Designing a nanobody against a Sphingobacteriaceae response regulator

The surface this nanobody covers combines acidic and hydrophobic helical faces with a short loop. It belongs to a response regulator receiver domain-containing protein from Sphingobacteriaceae. All structures and binding effects here are computed, not measured.

Target: MKKLIYVLEDDEDIRDILSIFFSDFDLEVKTFEDIKGFKEVMEISIPDLYILDINLPDGSGLDLADCIAAKDSTKNIPILLMSAHMNTQDISDSKFIKGFIQKPFDLYFMKEKVMELLAAS

Starting binder: QVQLQESGGGLVQPGGSLRLSCAASGRIISIKIPSWFRQAPGKEREFVAVASRVLKNPFYADSVQGRFTVSRDDAKNTVYLQMNSLKPEDTAVYYCAIKATTRGEPSGYYWGQGTQVTVSA

The two are predicted to dock like this:
Amino acid sequence: MKKLIYVLEDDEDIRDILSIFFSDFDLEVKTFEDIKGFKEVMEISIPDLYILDINLPDGSGLDLADCIAAKDSTKNIPILLMSAHMNTQDISDSKFIKGFIQKPFDLYFMKEKVMELLAAS
Amino acid sequence: QVQLQESGGGLVQPGGSLRLSCAASGRIISIKIPSWFRQAPGKEREFVAVASRVLKNPFYADSVQGRFTVSRDDAKNTVYLQMNSLKPEDTAVYYCAIKATTRGEPSGYYWGQGTQVTVSA
Repeated sequence: MKKLIYVLEDDEDIRDILSIFFSDFDLEVKTFEDIKGFKEVMEISIPDLYILDINLPDGSGLDLADCIAAKDSTKNIPILLMSAHMNTQDISDSKFIKGFIQKPFDLYFMKEKVMELLAAS
Repeated sequence: QVQLQESGGGLVQPGGSLRLSCAASGRIISIKIPSWFRQAPGKEREFVAVASRVLKNPFYADSVQGRFTVSRDDAKNTVYLQMNSLKPEDTAVYYCAIKATTRGEPSGYYWGQGTQVTVSA
């Protein structure tokens, strides 16, 4: 059974690369370019992992992570954040934010982290 | 309209090297995501390599890491795959796939027709 990953990222190249990358590892990926599109499916289909960019054209991925953590249906799903800066002072206290991916990113590091989180779930 | 032409395939002995080229023609503004895939007889197409400015380093499939190198020449709109230390299991048709920006059109994903690589004693 394939694991499902939601990726929220406004950079089309990043969305395309992650779709290519995860397809090679037999993972299902849905990508979203903004928070509005993400929220339209958020309660309909629940992934095994969220990967969220912090800075989005229509809001903050940190605020969205708080929304995810506040809902019973999604509060236990792990969250990885993507950022151009490693700023730990912006990290939510949510137990389900499991790390940061710094941009430009290392796909080997992302692979290791994603596979670790999917195996624990 | 972008067209991709692979070249540089052929027959080589184990341990040998080949350099594949993928020349893009048409009204190209920029190559965004150069990538390579391969398909061995009776198997599904598999990922080989991808590069992009959004990645810290190019990413390679485990089976070719350390032996293959992707590169590009933007002046010639050409993408390369240097294949060293070739093994019989590298025998496949190799496909270039790129995401590119063209004049007057949105970004698009384009595939070449493939070039045969055969590694045999």

Numbering is sequential along each chain, not by an antibody scheme. Edited residues are always the binder's. Each trial is compared with the parent sequence, the best design so far.

What does L55F do in CDR2, where leucine rests against target I17, F105 and L107?

Prediction: Modelled affinity falls sharply. Phenylalanine keeps those neighbours and adds target I14, so its contacts do not explain the loss; the ring may fit poorly.

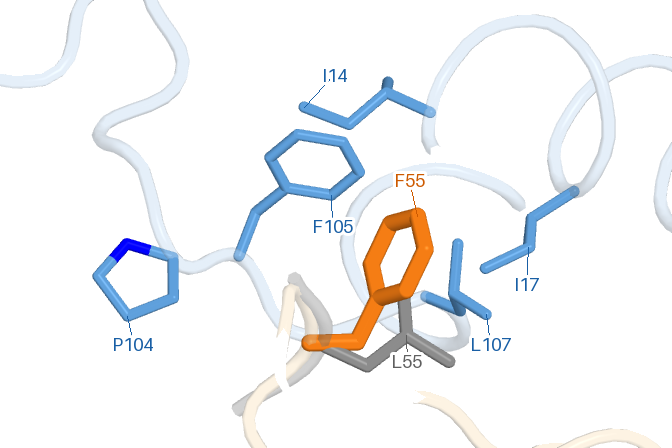
L55F (old side chain gray, new orange) beside target I14, I17, F105 and L107 (blue). Here and below, any dashes link polar atoms that lie close in one sampled model; the text follows the consensus of the predictions, so the two can differ.

What about I33P, V54T, L55Y and K99Y? The first three old residues cover target D13, I14, I17, F105 and L107, while K99 forms salt bridges with target E12, D13 and D16.

Prediction: The variant is far less likely to bind, and the model finds no reliable placement. Lost charge pairing may contribute.

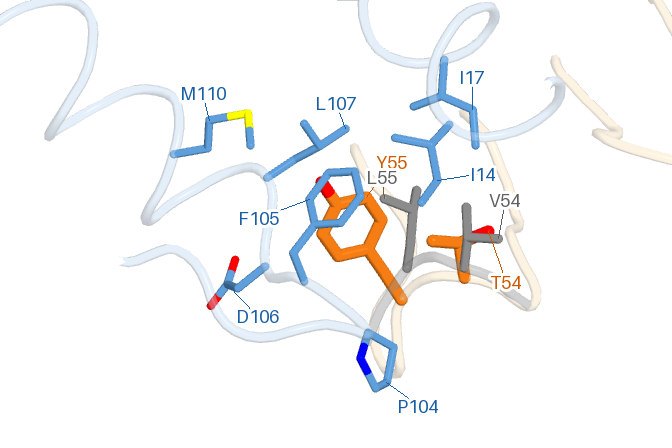
L55Y and V54T, overlaid on the parent's pose, near target I14, I17 and F105.

How do V54I and F59M fare? V54 touches target I14 and bonds backbone to backbone with target F105; F59 meets target F21, F25, L107 and Y108.

Prediction: A much weaker binder is expected. The complex is uncertain, and neither CDR2 edit can be singled out.

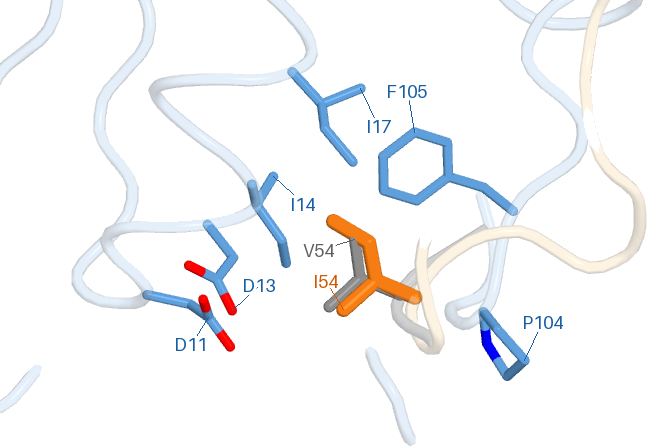
V54I near target D13, I14, I17 and F105.

What follows from I33S, S52F, V54A and S107N? I33 in CDR1 contacts target D13 and I17, V54 meets target I14, and the serines graze target I17 and E12 respectively.

Prediction: Computed affinity drops steeply, with no dependable pose. Shrinking two hydrophobic side chains may remove useful packing.

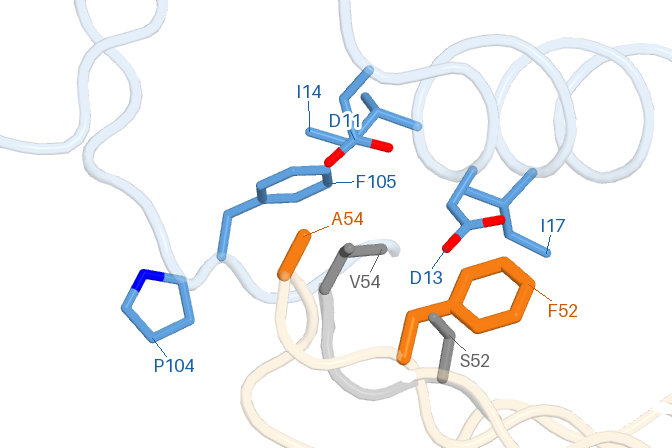
V54A and S52F near target I14, I17 and F105.

What happens with I33L, V50Y, F59Y and Y109G? I33 and F59 have the contacts above, V50 brushes target L107, and Y109 in CDR3 lies against target I20.

Prediction: Modelled affinity is about unchanged, and the parent sequence stays. Y50 reaches target F21, perhaps offsetting the loss of position 109's contact and of salt bridges to target D13 and K111.

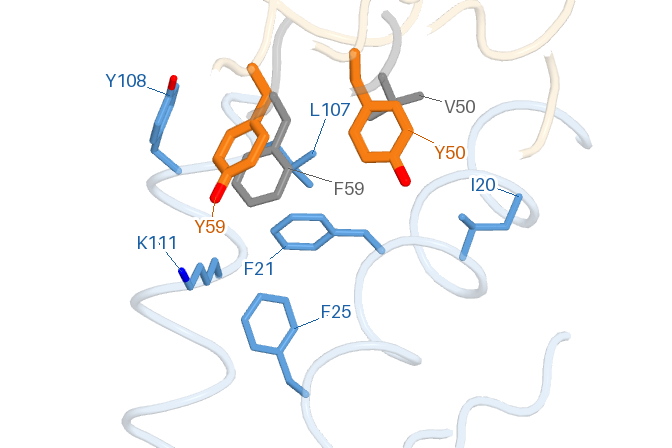
F59Y and V50Y near target F21, L107 and Y108.

Do I33V and L55I matter, given that both old residues touch target I17?

Prediction: This is expected to be a far weaker binder. V33 loses target D13 and I55 loses target I17, suggesting that shape matters as well as hydrophobicity.

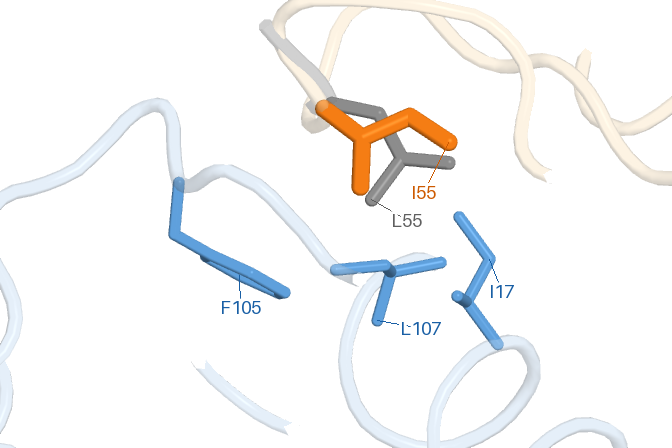
L55I beside target I17, F105 and L107.

What if I33V and L55P, both at target I17, join P58E and S107R, whose old residues skim target Y108 and E12 respectively?

Prediction: Binding is much less likely by the model, which settles on no clear arrangement. Proline at 55 might distort CDR2.

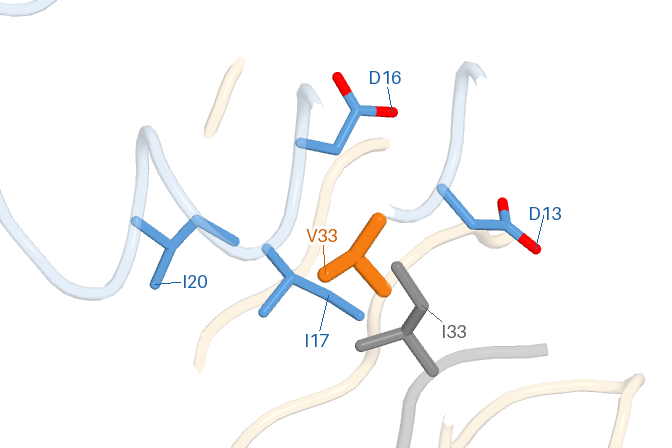
I33V near target D13, D16, I17 and I20.

How about I33L, V54L, K56L and F59I? K56 shares a backbone hydrogen bond with target F105; the others contact target residues including I17, I14 and F21.

Prediction: Expected affinity falls a long way. Without a trustworthy structure, the cause is unresolved.

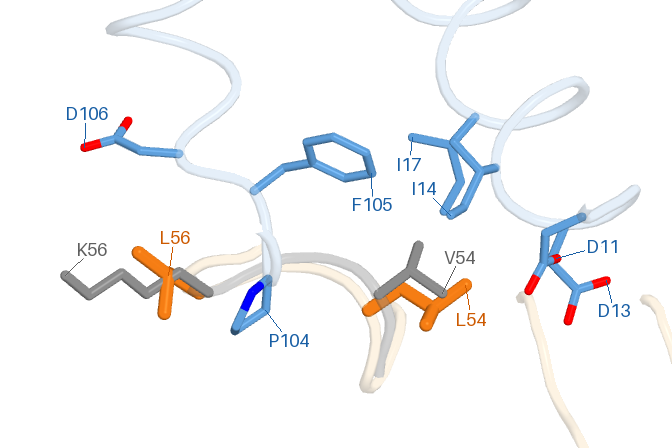
V54L and K56L near target I14, P104, F105 and D106.

What do K56V and F59I do, at target F105 and the aromatic patch around target F21?

Prediction: The model favors the parent by a wide margin. V56 adds packing on target P104, F105 and D106, while I59 loses target F25. Removing the ring at 59 may be costly, but this trial does not isolate it.

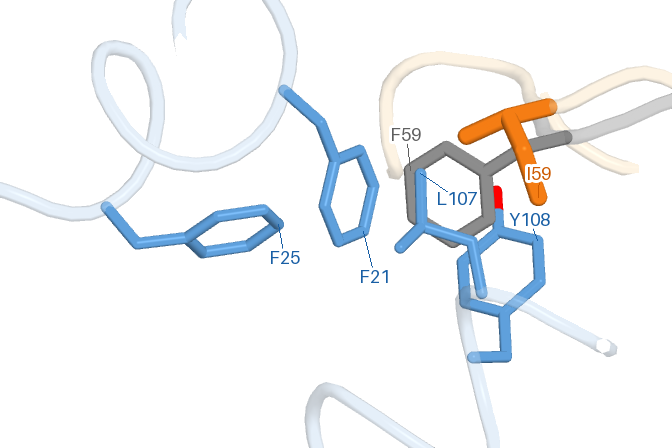
F59I among target F21, F25, L107 and Y108.

What does V54L do alone, where valine touches target I14 and bonds to target F105?

Prediction: Modelled affinity rises, and V54L enters the parent sequence. Leucine keeps the backbone bond and trades target I14 for D13 and I17, while binder V50 gains target I20. Its longer reach probably suits this helix.

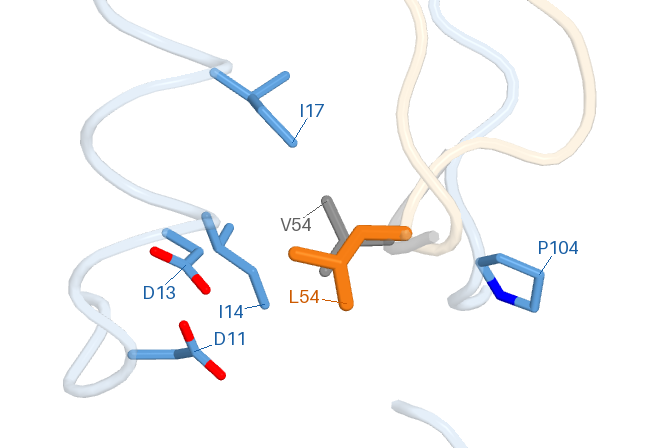
V54L beside target D13, I14 and I17.

What of K56T and N57R? K56 bonds to target F105 and now touches target D106; N57 only grazes target F105.

Prediction: A stronger binder is expected, and both edits are kept. T56 nestles against target P104 and F105, adding a hydrogen bond to the latter's backbone. R57 forms a salt bridge with target D106 and leans on target Y108. Either could explain the gain, which comes despite binder L55 losing target I17.

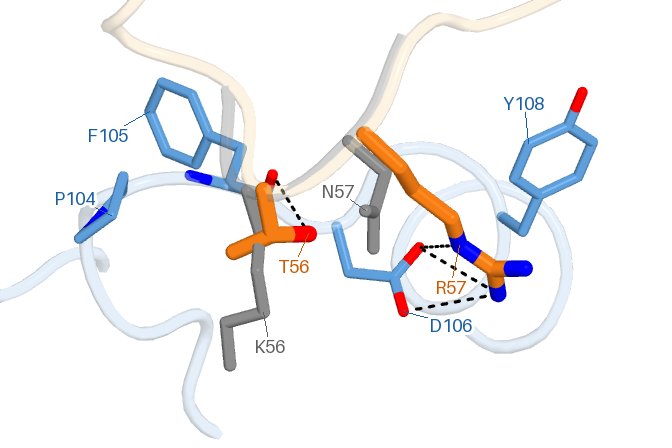
K56T and N57R beside target P104, F105, D106 and Y108.

How do I33R, V50M, L54F and K99R compare? I33 and L54 touch target D13 and I17, V50 touches target I20, and K99 pairs with the acidic cluster.

Prediction: Computed affinity falls heavily. R33 pairs with target D13 and D16, but positions 33 and 54 both leave target I17, and binder K32 loses its salt bridge. The added charge apparently cannot replace that packing.

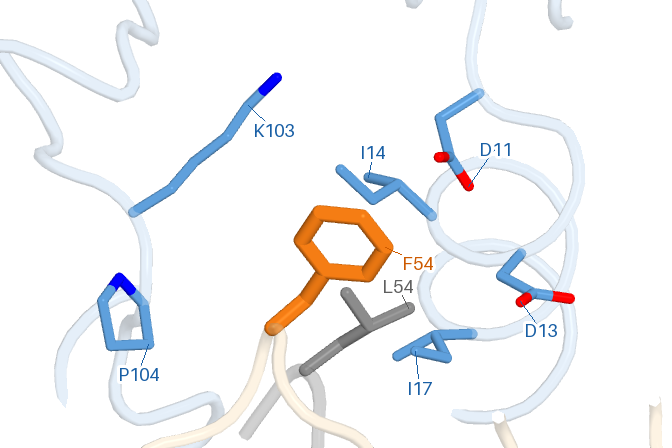
L54F near target D11, D13, I14 and I17.

What comes of L54K and P58F, where leucine meets target D13, I17 and F105, and proline brushes target Y108?

Prediction: The variant is far less likely to bind, by the model. It sits differently, with neither new residue in steady contact. Lysine may suit the partly hydrophobic site poorly.

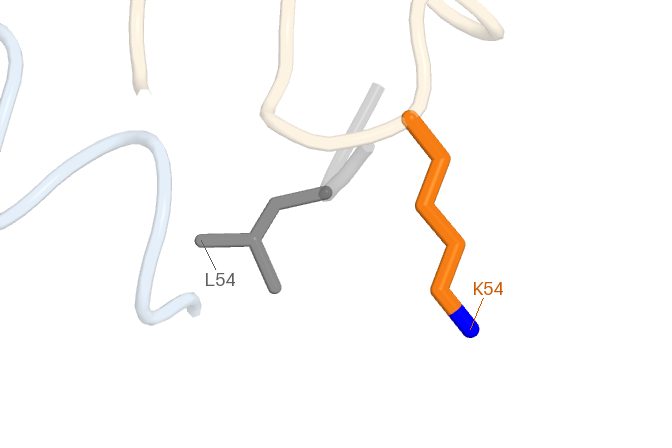
L54K, with the old binder overlaid on the new pose.

Does K32R matter, where lysine forms a salt bridge with target D13?

Prediction: Expected affinity holds about level, so the parent sequence stands. Binder L55 regains target I17, and arginine keeps the bridge, suggesting either positive residue serves.

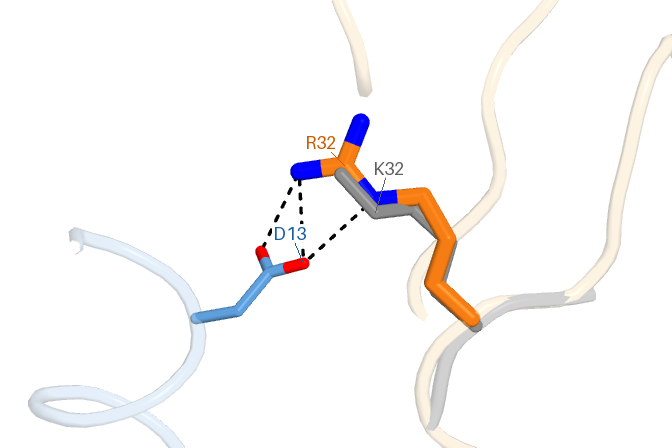
K32R beside target D13.

What about L55N, T56L, F59I and Y109N, whose old residues contact target L107, P104, F21 and I20 respectively, among others?

Prediction: A much weaker binder is expected, with no convincing placement. Losing several hydrophobic contacts and threonine's hydroxyl is a plausible cause.

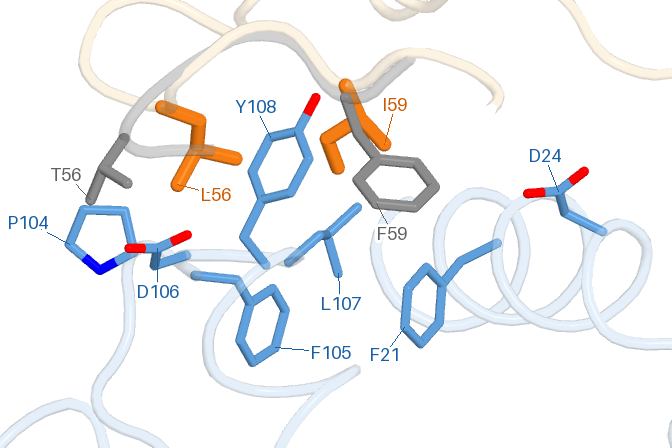
F59I and T56L, overlaid on the parent's pose, near target F21, F105 and Y108.

What results from K32R, R53E, A100L and Y109W? K32 pairs with target D13, R53 skims target P104, A100 has no stable partner, and Y109 touches target I20.

Prediction: Modelled affinity rises, and all four edits carry forward. W109 keeps target I20 and adds packing and a hydrogen bond to target D16. Binder L54 and L55 gain target I14 and I17 respectively. Contacts at the other edited positions are unchanged, making tryptophan a plausible but unproven contributor.

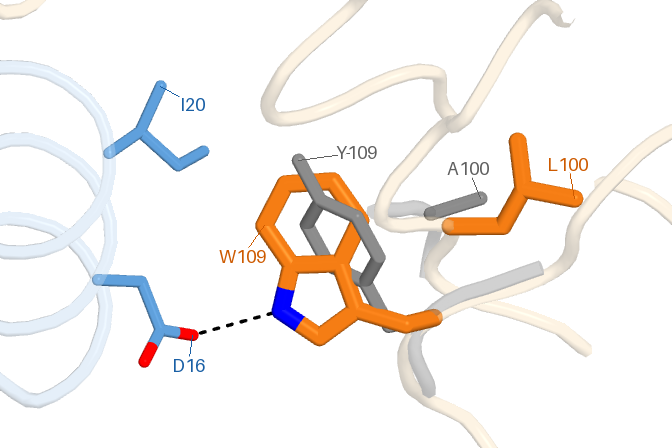
Y109W and A100L with target D16 and I20.

What does L55N do alone, where leucine meets target I17, F105 and L107?

Prediction: Computed affinity falls, and leucine stays. Asparagine loses target I17, and its polar amide probably suits this oily patch poorly.

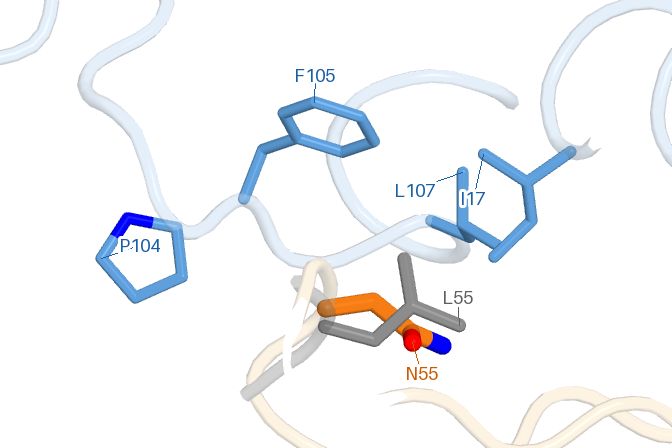
L55N beside target I17, F105 and L107.

The best design overall carries K32R, R53E, V54L, K56T, N57R, A100L and Y109W. Its interface is confidently modelled, and it is expected to be a far stronger binder than the start.

Final binder: QVQLQESGGGLVQPGGSLRLSCAASGRIISIRIPSWFRQAPGKEREFVAVASELLTRPFYADSVQGRFTVSRDDAKNTVYLQMNSLKPEDTAVYYCAIKLTTRGEPSGWYWGQGTQVTVSA

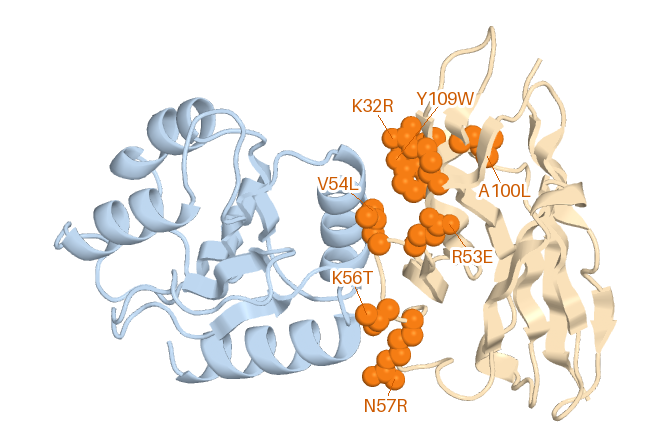
The final complex, with the target pale blue, the binder pale orange and changed side chains as orange spheres.

The predictions favor a CDR2 that fits the target's hydrophobic patch, with leucine at 54 against target I14 and I17, and leucine at 55 against target I17, F105 and L107. Binder positions 54 and 56 bond to the backbone of target F105, and the T56 and R57 pair adds a hydrogen bond there and a salt bridge to target D106. An aromatic residue at 59 appears to suit target F21 and Y108, though it is never edited alone.

Around this core, they favor positive side chains at 32 and 99 facing target E12, D13 and D16, an aliphatic residue at 33 over target I17, and probably tryptophan at 109 across target D16 and I20. Framework residues F47, Y60, D62 and Q65 complete the binder's footprint. The predictions argue against phenylalanine or asparagine at 55 and, less certainly because the edits come in groups, against other replacements there, departures from leucine at 54, and losing the ring at 59.